The target is the protein component of bacterial ribonuclease P.

Target sequence: MSQIVTLKKNYQFRRVFRYGQSYATKYIVLFVLENSLNINRVGFSVGKKVGNSVTRNRVKRLLREVYRLNNPNMMQGYDLILLARFRADELDYHKCQREFIRLTKKSKLLQKNVI

Starting nanobody, numbered sequentially along the chain: EVQLVESGGGLVQPGGSLTLSCAASGFDIGFYYMAWYRQAPGKKRELVAGIIGRHITDYMDSVKGRFTISRDNAKNSVYLQMNSLRAEDTAVYYCAAEDLSHTEYTYWGQGTLVTVSS

Folding the sequences together gives this model.
């Protein structure tokens, strides 16, 4: 069982959206805001522009799984949001992984690759 | 008390330009994905353009290069500059604010009609 720590409150999402640095690929936006903790906290944002509820749930699961697997190799101490852009219905796992790695490099969150 | 009020619609000739405005009250647009949607008669409402963060924008393919979405956080307003208008751009245009927190709520304006006709 792998656990992630999530953003729970609306104000946490909104603060990261408003004040965080943003990095984008074709399918995903990563927002990054420094916190005062020693862990990362993540929010997943998949709006109605992505598709129906089935599609949105699938995309959210992809983002969650990719984050879960990569978070141990990331710098800690940030509140993060992974936001699906309107073309994100085209994602599969491998494409999502590639996009996520690009975002962690752009944001300088990928400290090193331990795999 | 959340309100989105669109303005700037009207009748314009093909090839012309219009600027749509969306004034928001009751919330800070900086916390939201702000977007323009449109709906032509007998068609489904479709995303036209969206903006999030400071400068990340989305455009549907048919308007890319002709339309520009922008925002002014100080005036709490969003704009859609529409250039090189075509007959197929005729629609009611809606401003939307998408709360992408875990509530995932969308606020809608009443719409403004754009008619592209000679």
């Amino acid at each position: 069982m792998s656990q992630i720590v999530t953003l729970k409150k609306n104000y946490q999402f909104r603060r990261v959206f408003r004040y965080g640095q943003s990095y984008a690929t074709k399918y995903i936006v990563l927002f990054v805001l420094e916190n005062s903790l020693n862990i990362n906290r993540v929010g997943f944002s998949v709006g109605k522009k992505v598709g129906n509820s089935v599609t949105r749930n699938r995309v959210k699961r992809l983002l969650r799984e990719v984050y879960r697997l990569n978070n141990p190799n990331m710098m800690q101490g940030y509140d993060l949001i992974l936001l699906a852009r309107f073309r994100a219905d085209e994602l599969d796992y491998h494409k999502c992984q590639r996009e996520f790695i690009r975002l962690t490099k752009k944001s300088k969150l990928l400290q090193k690759n331990v795999i | 008390e959340v309100q989105l009020v669109e303005s700037g619609g009207g009748l314009v000739q093909p090839g012309g330009s219009l600027t749509l405005s969306c004034a928001a009250s009751g919330f800070d647009i900086g916390f939201y994905y702000m977007a323009w949607y449109r709906q032509a008669p007998g068609k489904k409402r479709e995303l036209v353009a969206g903006i999030i963060g400071r400068h990340i924008t989305d455009y549907m393919d048919s308007v890319k290069g002709r339309f520009t979405i922008s925002r002014d956080n100080a005036k709490n307003s969003v704009y859609l500059q529409m250039n090189s208008l075509r007959a197929e751009d005729t629609a009611v245009y809606y401003c939307a604010a998408e709360d992408l927190s875990h509530t995932e709520y969308t606020y809608w304006g009443q719409g403004t009609l754009v008619t592209v006709s000679s």

All structures and binding effects described here are computed predictions, not measurements.

The first mutant of the nanobody carries Tyr32Glu and His102Tyr, and it is predicted to bind about as favorably as the parent sequence. Binder position 32 only grazes target Arg14 with either side chain. Tyr102 rests against target Asn10, giving up the histidine's hydrogen bond to the backbone of target Lys8. Elsewhere, binder Asp28 loses its salt bridge to target Arg18, while binder Glu98 gains contacts with target Gly47 and Lys48. These changes may offset each other, and neither mutation is kept.

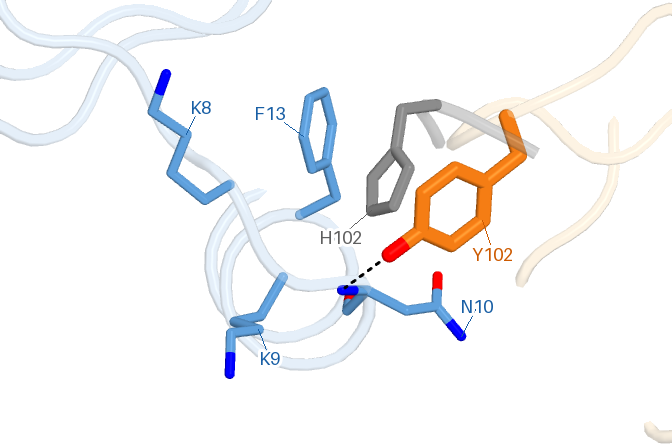
His102Tyr near target Lys8, Asn10 and Phe13, with the old side chain gray, the new one orange and target residues blue. Each close-up shows one of several predicted models, with close polar atoms joined by dashes; the text goes by what most predictions agree on, which may be fewer bonds.

With Tyr33Phe and Glu104Ile in place, predicted binding is about the same as for the parent sequence, which is retained. Either ring at binder position 33 lies against target Lys49, suggesting that the hydroxyl is dispensable. Binder position 104 stays peripheral, brushing target Val46 before and Lys48 after.

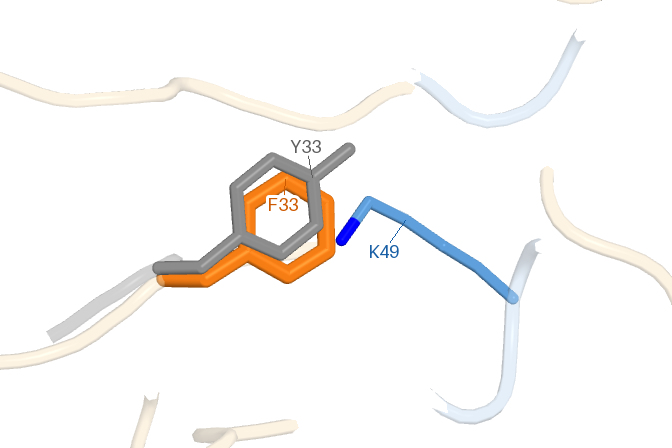
Tyr33Phe beside target Lys49.

In the Asp28Gln and Ile52Thr mutant, modelled recognition of the target is poorer than in the parent sequence. Neutral Gln28 loses the salt bridge to target Arg18. Ile52 sits against target Phe17 and Phe31, whereas the smaller, more polar threonine only skims target Leu83. Either loss could explain the result, and both mutations are dropped.

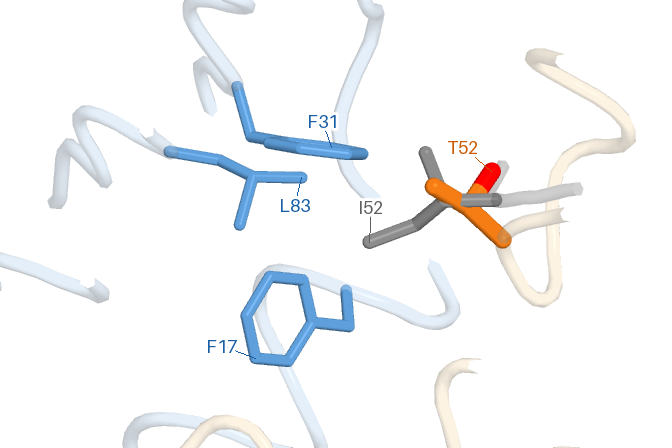
Ile52Thr among target Phe17, Phe31 and Leu83.

The Phe31Gly and Tyr59Val mutant outperforms the parent sequence in predicted binding. The binder's Phe31 leans on target Arg14 and Arg18, which glycine hardly reaches, and binder position 59 remains at the margin of target Phe86. The gains appear next door: binder Tyr32 now meets target Arg14, and binder Met60 meets target Phe86. Removing bulk may let these neighbors settle, though neither mutation can be credited alone. This mutant becomes the parent sequence.

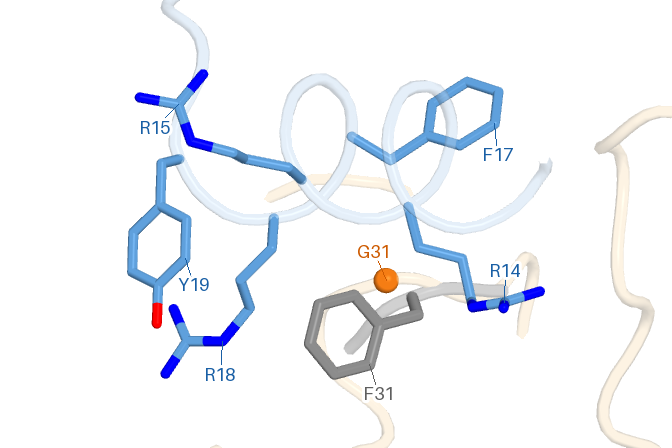
Phe31Gly near target Arg14, Phe17 and Arg18.

His102Arg with Glu104Asp leaves the binder's computed hold on the target about as it was. In the current parent, His102 hydrogen-bonds to target Asn10 and the backbone of Leu7 and Lys8, and lies against target Phe13. Arg102 makes no lasting contact, and Asp104 only brushes target Lys48. Binder Asp28 adds packing against target Arg18, but the contacts do not readily explain why so little changes. The pair is not kept.

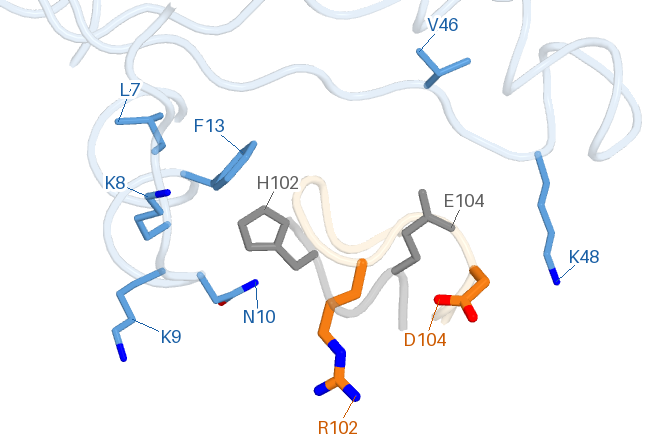
His102Arg and Glu104Asp with target Leu7, Lys8, Asn10, Phe13, Val46 and Lys48.

The Gly31Ala and Ser101Asp mutant is predicted to bind about as favorably as the parent sequence, which stays in place. Ala31 reaches target Arg14 with its methyl group. Asp101 reproduces serine's hydrogen bond to target Asn10 and its packing against target Asn10 and Phe13, so another short polar residue appears able to do this job.

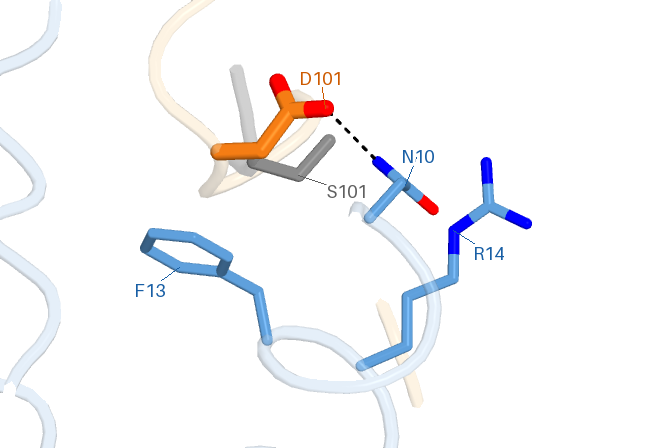
Ser101Asp beside target Asn10, Phe13 and Arg14.

With Asp28Glu and Glu98Gln, binding is expected to be weaker than for the parent sequence. Glu28 preserves the salt bridge to target Arg18. Gln98 has nearly the shape of glutamate but no charge, and it loses the salt bridge to target Lys49. That loss is the likelier cause, although the mutations come together, and neither is carried forward.

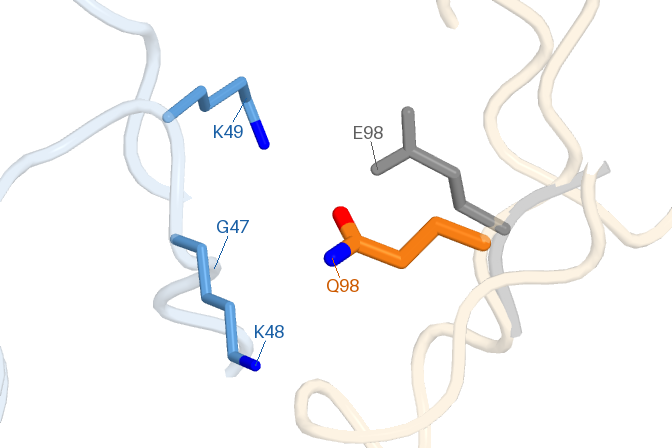
Glu98Gln near target Gly47, Lys48 and Lys49.

In the Ile52Asp and Leu100His mutant, predicted recognition is far poorer than in the parent sequence, and the pair is discarded. In the parent, Ile52 contacts target Phe17, Phe31 and Leu83, while Leu100 shares target Phe17 and makes a backbone hydrogen bond to target Ser45. The mutant cannot be placed reliably on the target, so its contacts are unknown. Plausibly, burying a carboxylate and a polar ring against this hydrophobic patch costs too much.

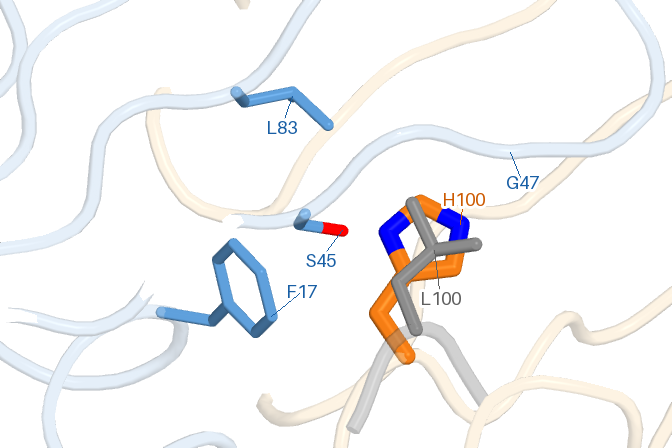
Leu100His, laid onto the parent's pose, with target Phe17, Ser45, Gly47 and Leu83.

Modelled binding of the Asp28Glu and Ile52His mutant parallels that of the parent sequence, which is retained. Glu28 again pairs with target Arg18, adding to the suspicion that Glu98Gln caused the earlier decline. His52 leaves the two target phenylalanines and lies against target Val29 and Leu83. Binder Ile56 and Leu100 gain packing with target Tyr23 and Leu83, respectively, which may compensate.

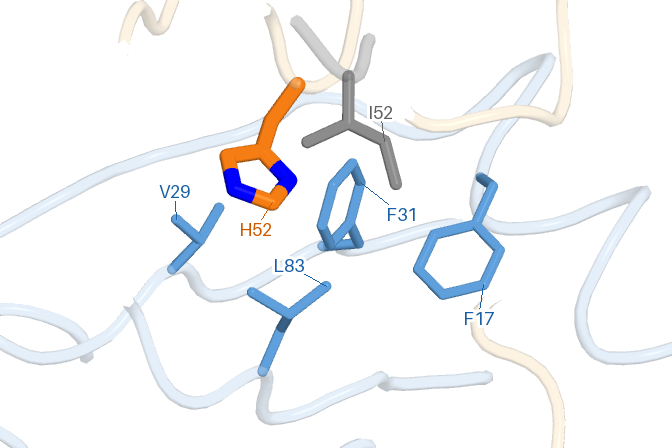
Ile52His among target Phe17, Val29, Phe31 and Leu83.

His102Asn with Glu104Asp tightens the binder's predicted hold relative to the parent sequence. Asn102 keeps the hydrogen bond to the backbone of target Lys8 and the contact with target Phe13, while Asp104 only skirts target Val46 to Lys48. No new interaction explains the gain. However, this mutant differs from the earlier His102Arg and Glu104Asp mutant only at position 102, so asparagine appears to suit that site better than arginine. Both mutations enter the parent sequence.

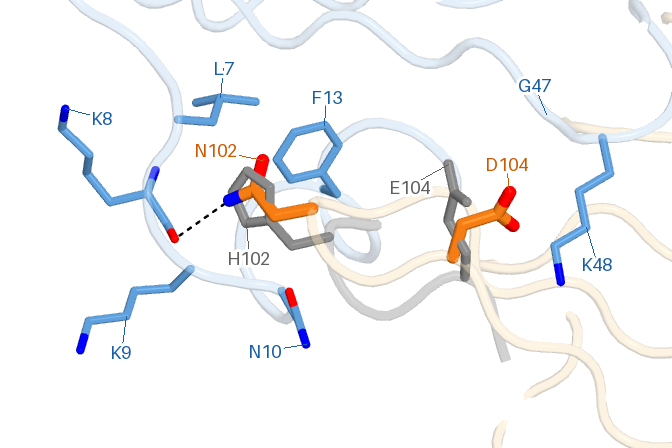
His102Asn and Glu104Asp with target Lys8, Asn10, Phe13, Gly47 and Lys48.

The Gly30Ile and Thr103Ser mutant is predicted to bind less favorably than the parent sequence and is set aside. Ile30 gains contact with target Arg18, but Ser103 loses threonine's hydrogen bond to target Asn10. Binder Leu47, Ile52 and Ile56 also lose packing with target Lys49, Phe17 and Ser22, respectively, although binder Leu100 gains target Leu83. Such scattered changes suggest that the nanobody sits differently.

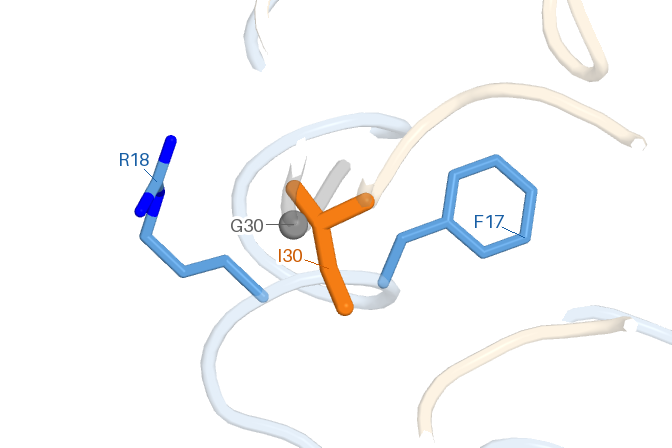
Gly30Ile beside target Phe17 and Arg18.

With Leu100Lys and Ser101His in place, computed binding is far weaker than for the parent sequence. Lys100 keeps leucine's contacts and adds target Leu83, but brings a charge to a hydrophobic patch on an already basic protein. His101 keeps serine's contacts and bonds to the backbone of target Lys8, while binder Asn102 loses both that bond and its contact with target Phe13. Charge burial, crowding or both may be responsible, and neither mutation is kept.

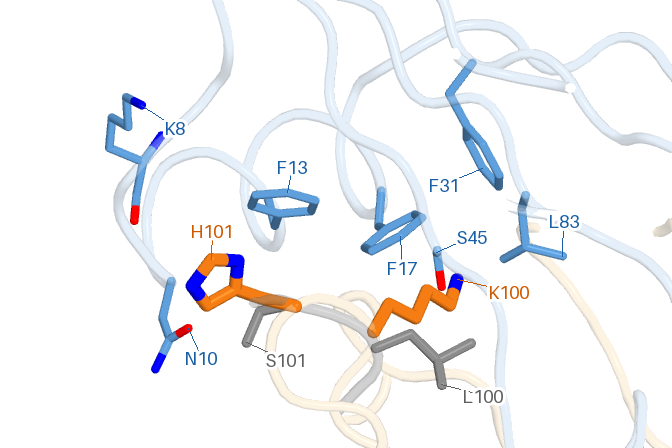
Leu100Lys and Ser101His with target Lys8, Asn10, Phe13, Phe17, Ser45 and Leu83.

In the Ile52Val and Val59Tyr mutant, predicted recognition is improved over the parent sequence. Valine is threonine's size but wholly nonpolar, and it holds on to target Phe17 and Phe31 while releasing Leu83. Tyr59, the starting residue, hardly touches target Phe86. Binder Leu47 shifts from target Lys49 to Phe86, replacing binder Met60 there. The contacts do not show which mutation helps, and both pass into the parent sequence.

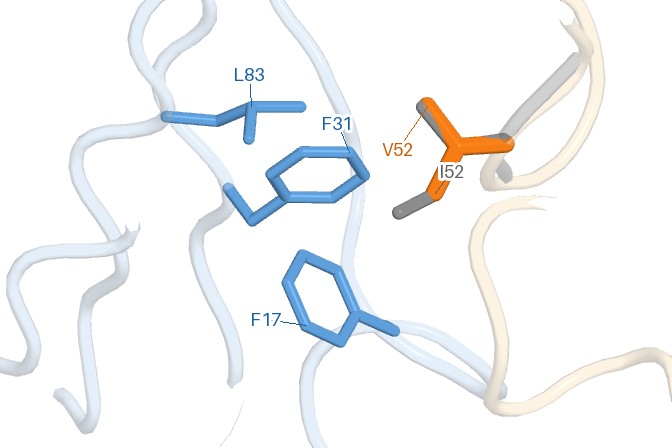
Ile52Val among target Phe17, Phe31 and Leu83.

The Gly31Phe and Asn102Arg mutant underperforms the parent sequence in modelled binding by a wide margin and is dropped. Binder Phe31 again covers target Arg14 and Arg18, and binder Tyr32 loses its contact with that Arg14. Arg102 gives up the hydrogen bonds to the backbone of target Leu7 and Lys8, along with the contact with target Phe13. Extra packing by binder Val52 and Thr103 apparently cannot make up for this.

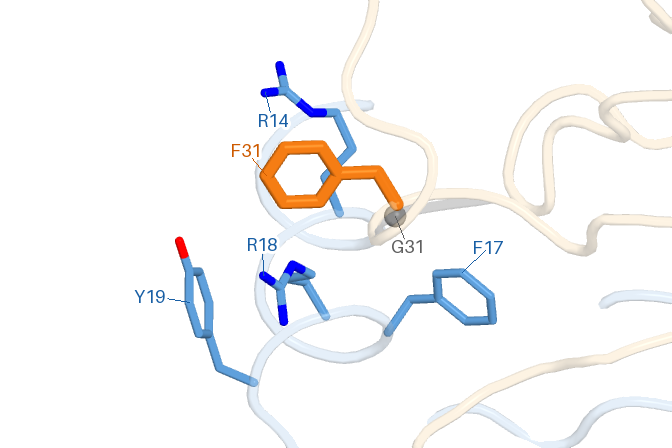
Gly31Phe near target Arg14, Phe17 and Arg18.

Gly30Val with Ser101Ile loosens the binder's predicted hold relative to the parent sequence, which stands. Val30 meets target Phe17 and Arg18, and Ile101 extends to target Arg14, but its side chain cannot hydrogen-bond to target Asn10. Despite some added packing elsewhere, binder Tyr32, Val52 and Asn102 lose contacts with target Arg14, Phe17 and Leu7, respectively. Added bulk again seems to displace useful neighbors.

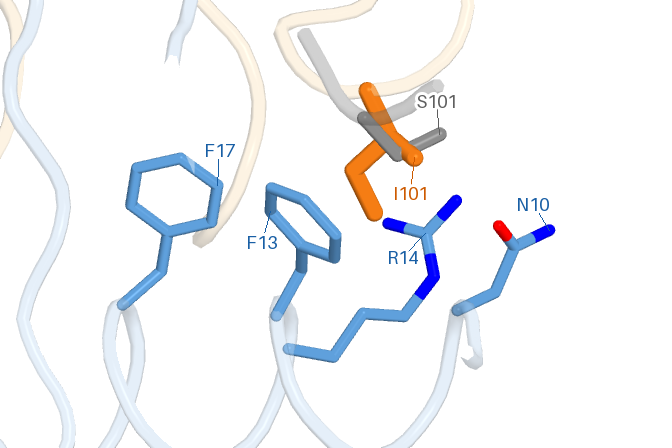
Ser101Ile beside target Asn10, Phe13 and Arg14.

The Asp99Arg and Thr103Asn mutant is expected to bind less favorably than the parent sequence and is not adopted. Arg99 lies against target Asn10 and forfeits aspartate's salt bridge to target Arg14. Asn103 gains packing with target Ser45 and Val46 and a hydrogen bond to the latter's backbone. The charge reversal probably outweighs these gains.

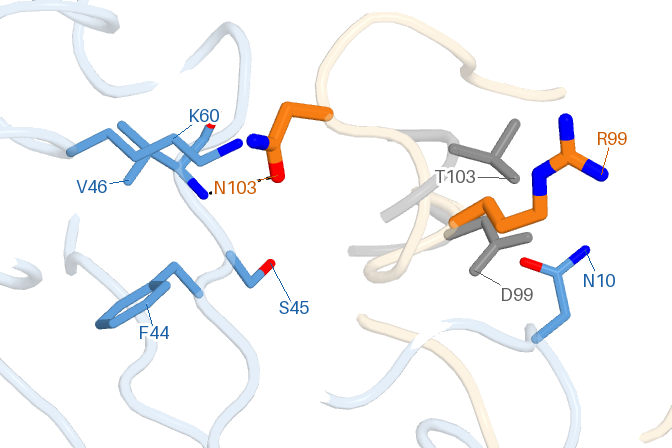
Thr103Asn and Asp99Arg, with the parent laid onto the mutant's pose, near target Asn10, Ser45 and Val46.

The best design overall is the parent sequence established by Ile52Val and Val59Tyr. It differs from the start by Phe31Gly, Ile52Val, His102Asn and Glu104Asp, and is predicted to bind far better, with a confidently modelled interface.

Final sequence: EVQLVESGGGLVQPGGSLTLSCAASGFDIGGYYMAWYRQAPGKKRELVAGIVGRHITDYMDSVKGRFTISRDNAKNSVYLQMNSLRAEDTAVYYCAAEDLSNTDYTYWGQGTLVTVSS

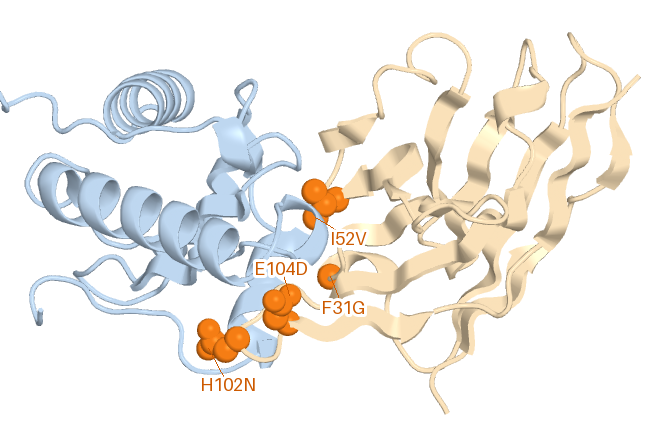
The final complex, with the target pale blue, the binder pale orange and side chains that differ from the start as orange spheres.

The predictions favor a binder that meets this basic target with acidic side chains. Binder Asp28, Asp58, Asp61, Glu98 and Asp99 pair with target Arg18, Arg85, Arg87, Lys49 and Arg14, respectively, though positions 58 and 61 are never varied. The hydrophobic patch around target Phe17 and Phe31 is best served by aliphatic residues such as binder Val52 and Leu100, with histidine tolerated at 52 in one pairing. Near target Leu7 to Phe13, short hydrogen-bonding residues such as binder Ser101 and Asn102 are preferred, and small residues suit binder positions 30 and 31.

Because the mutations come in pairs, the cautions for single positions are inferences. The predictions argue against neutralizing or reversing the binder's salt-bridging acids, placing a charge at 52 or 100, replacing Asn102 with arginine, and adding bulk at 30, 31 or 101, even when the larger side chain makes contacts of its own.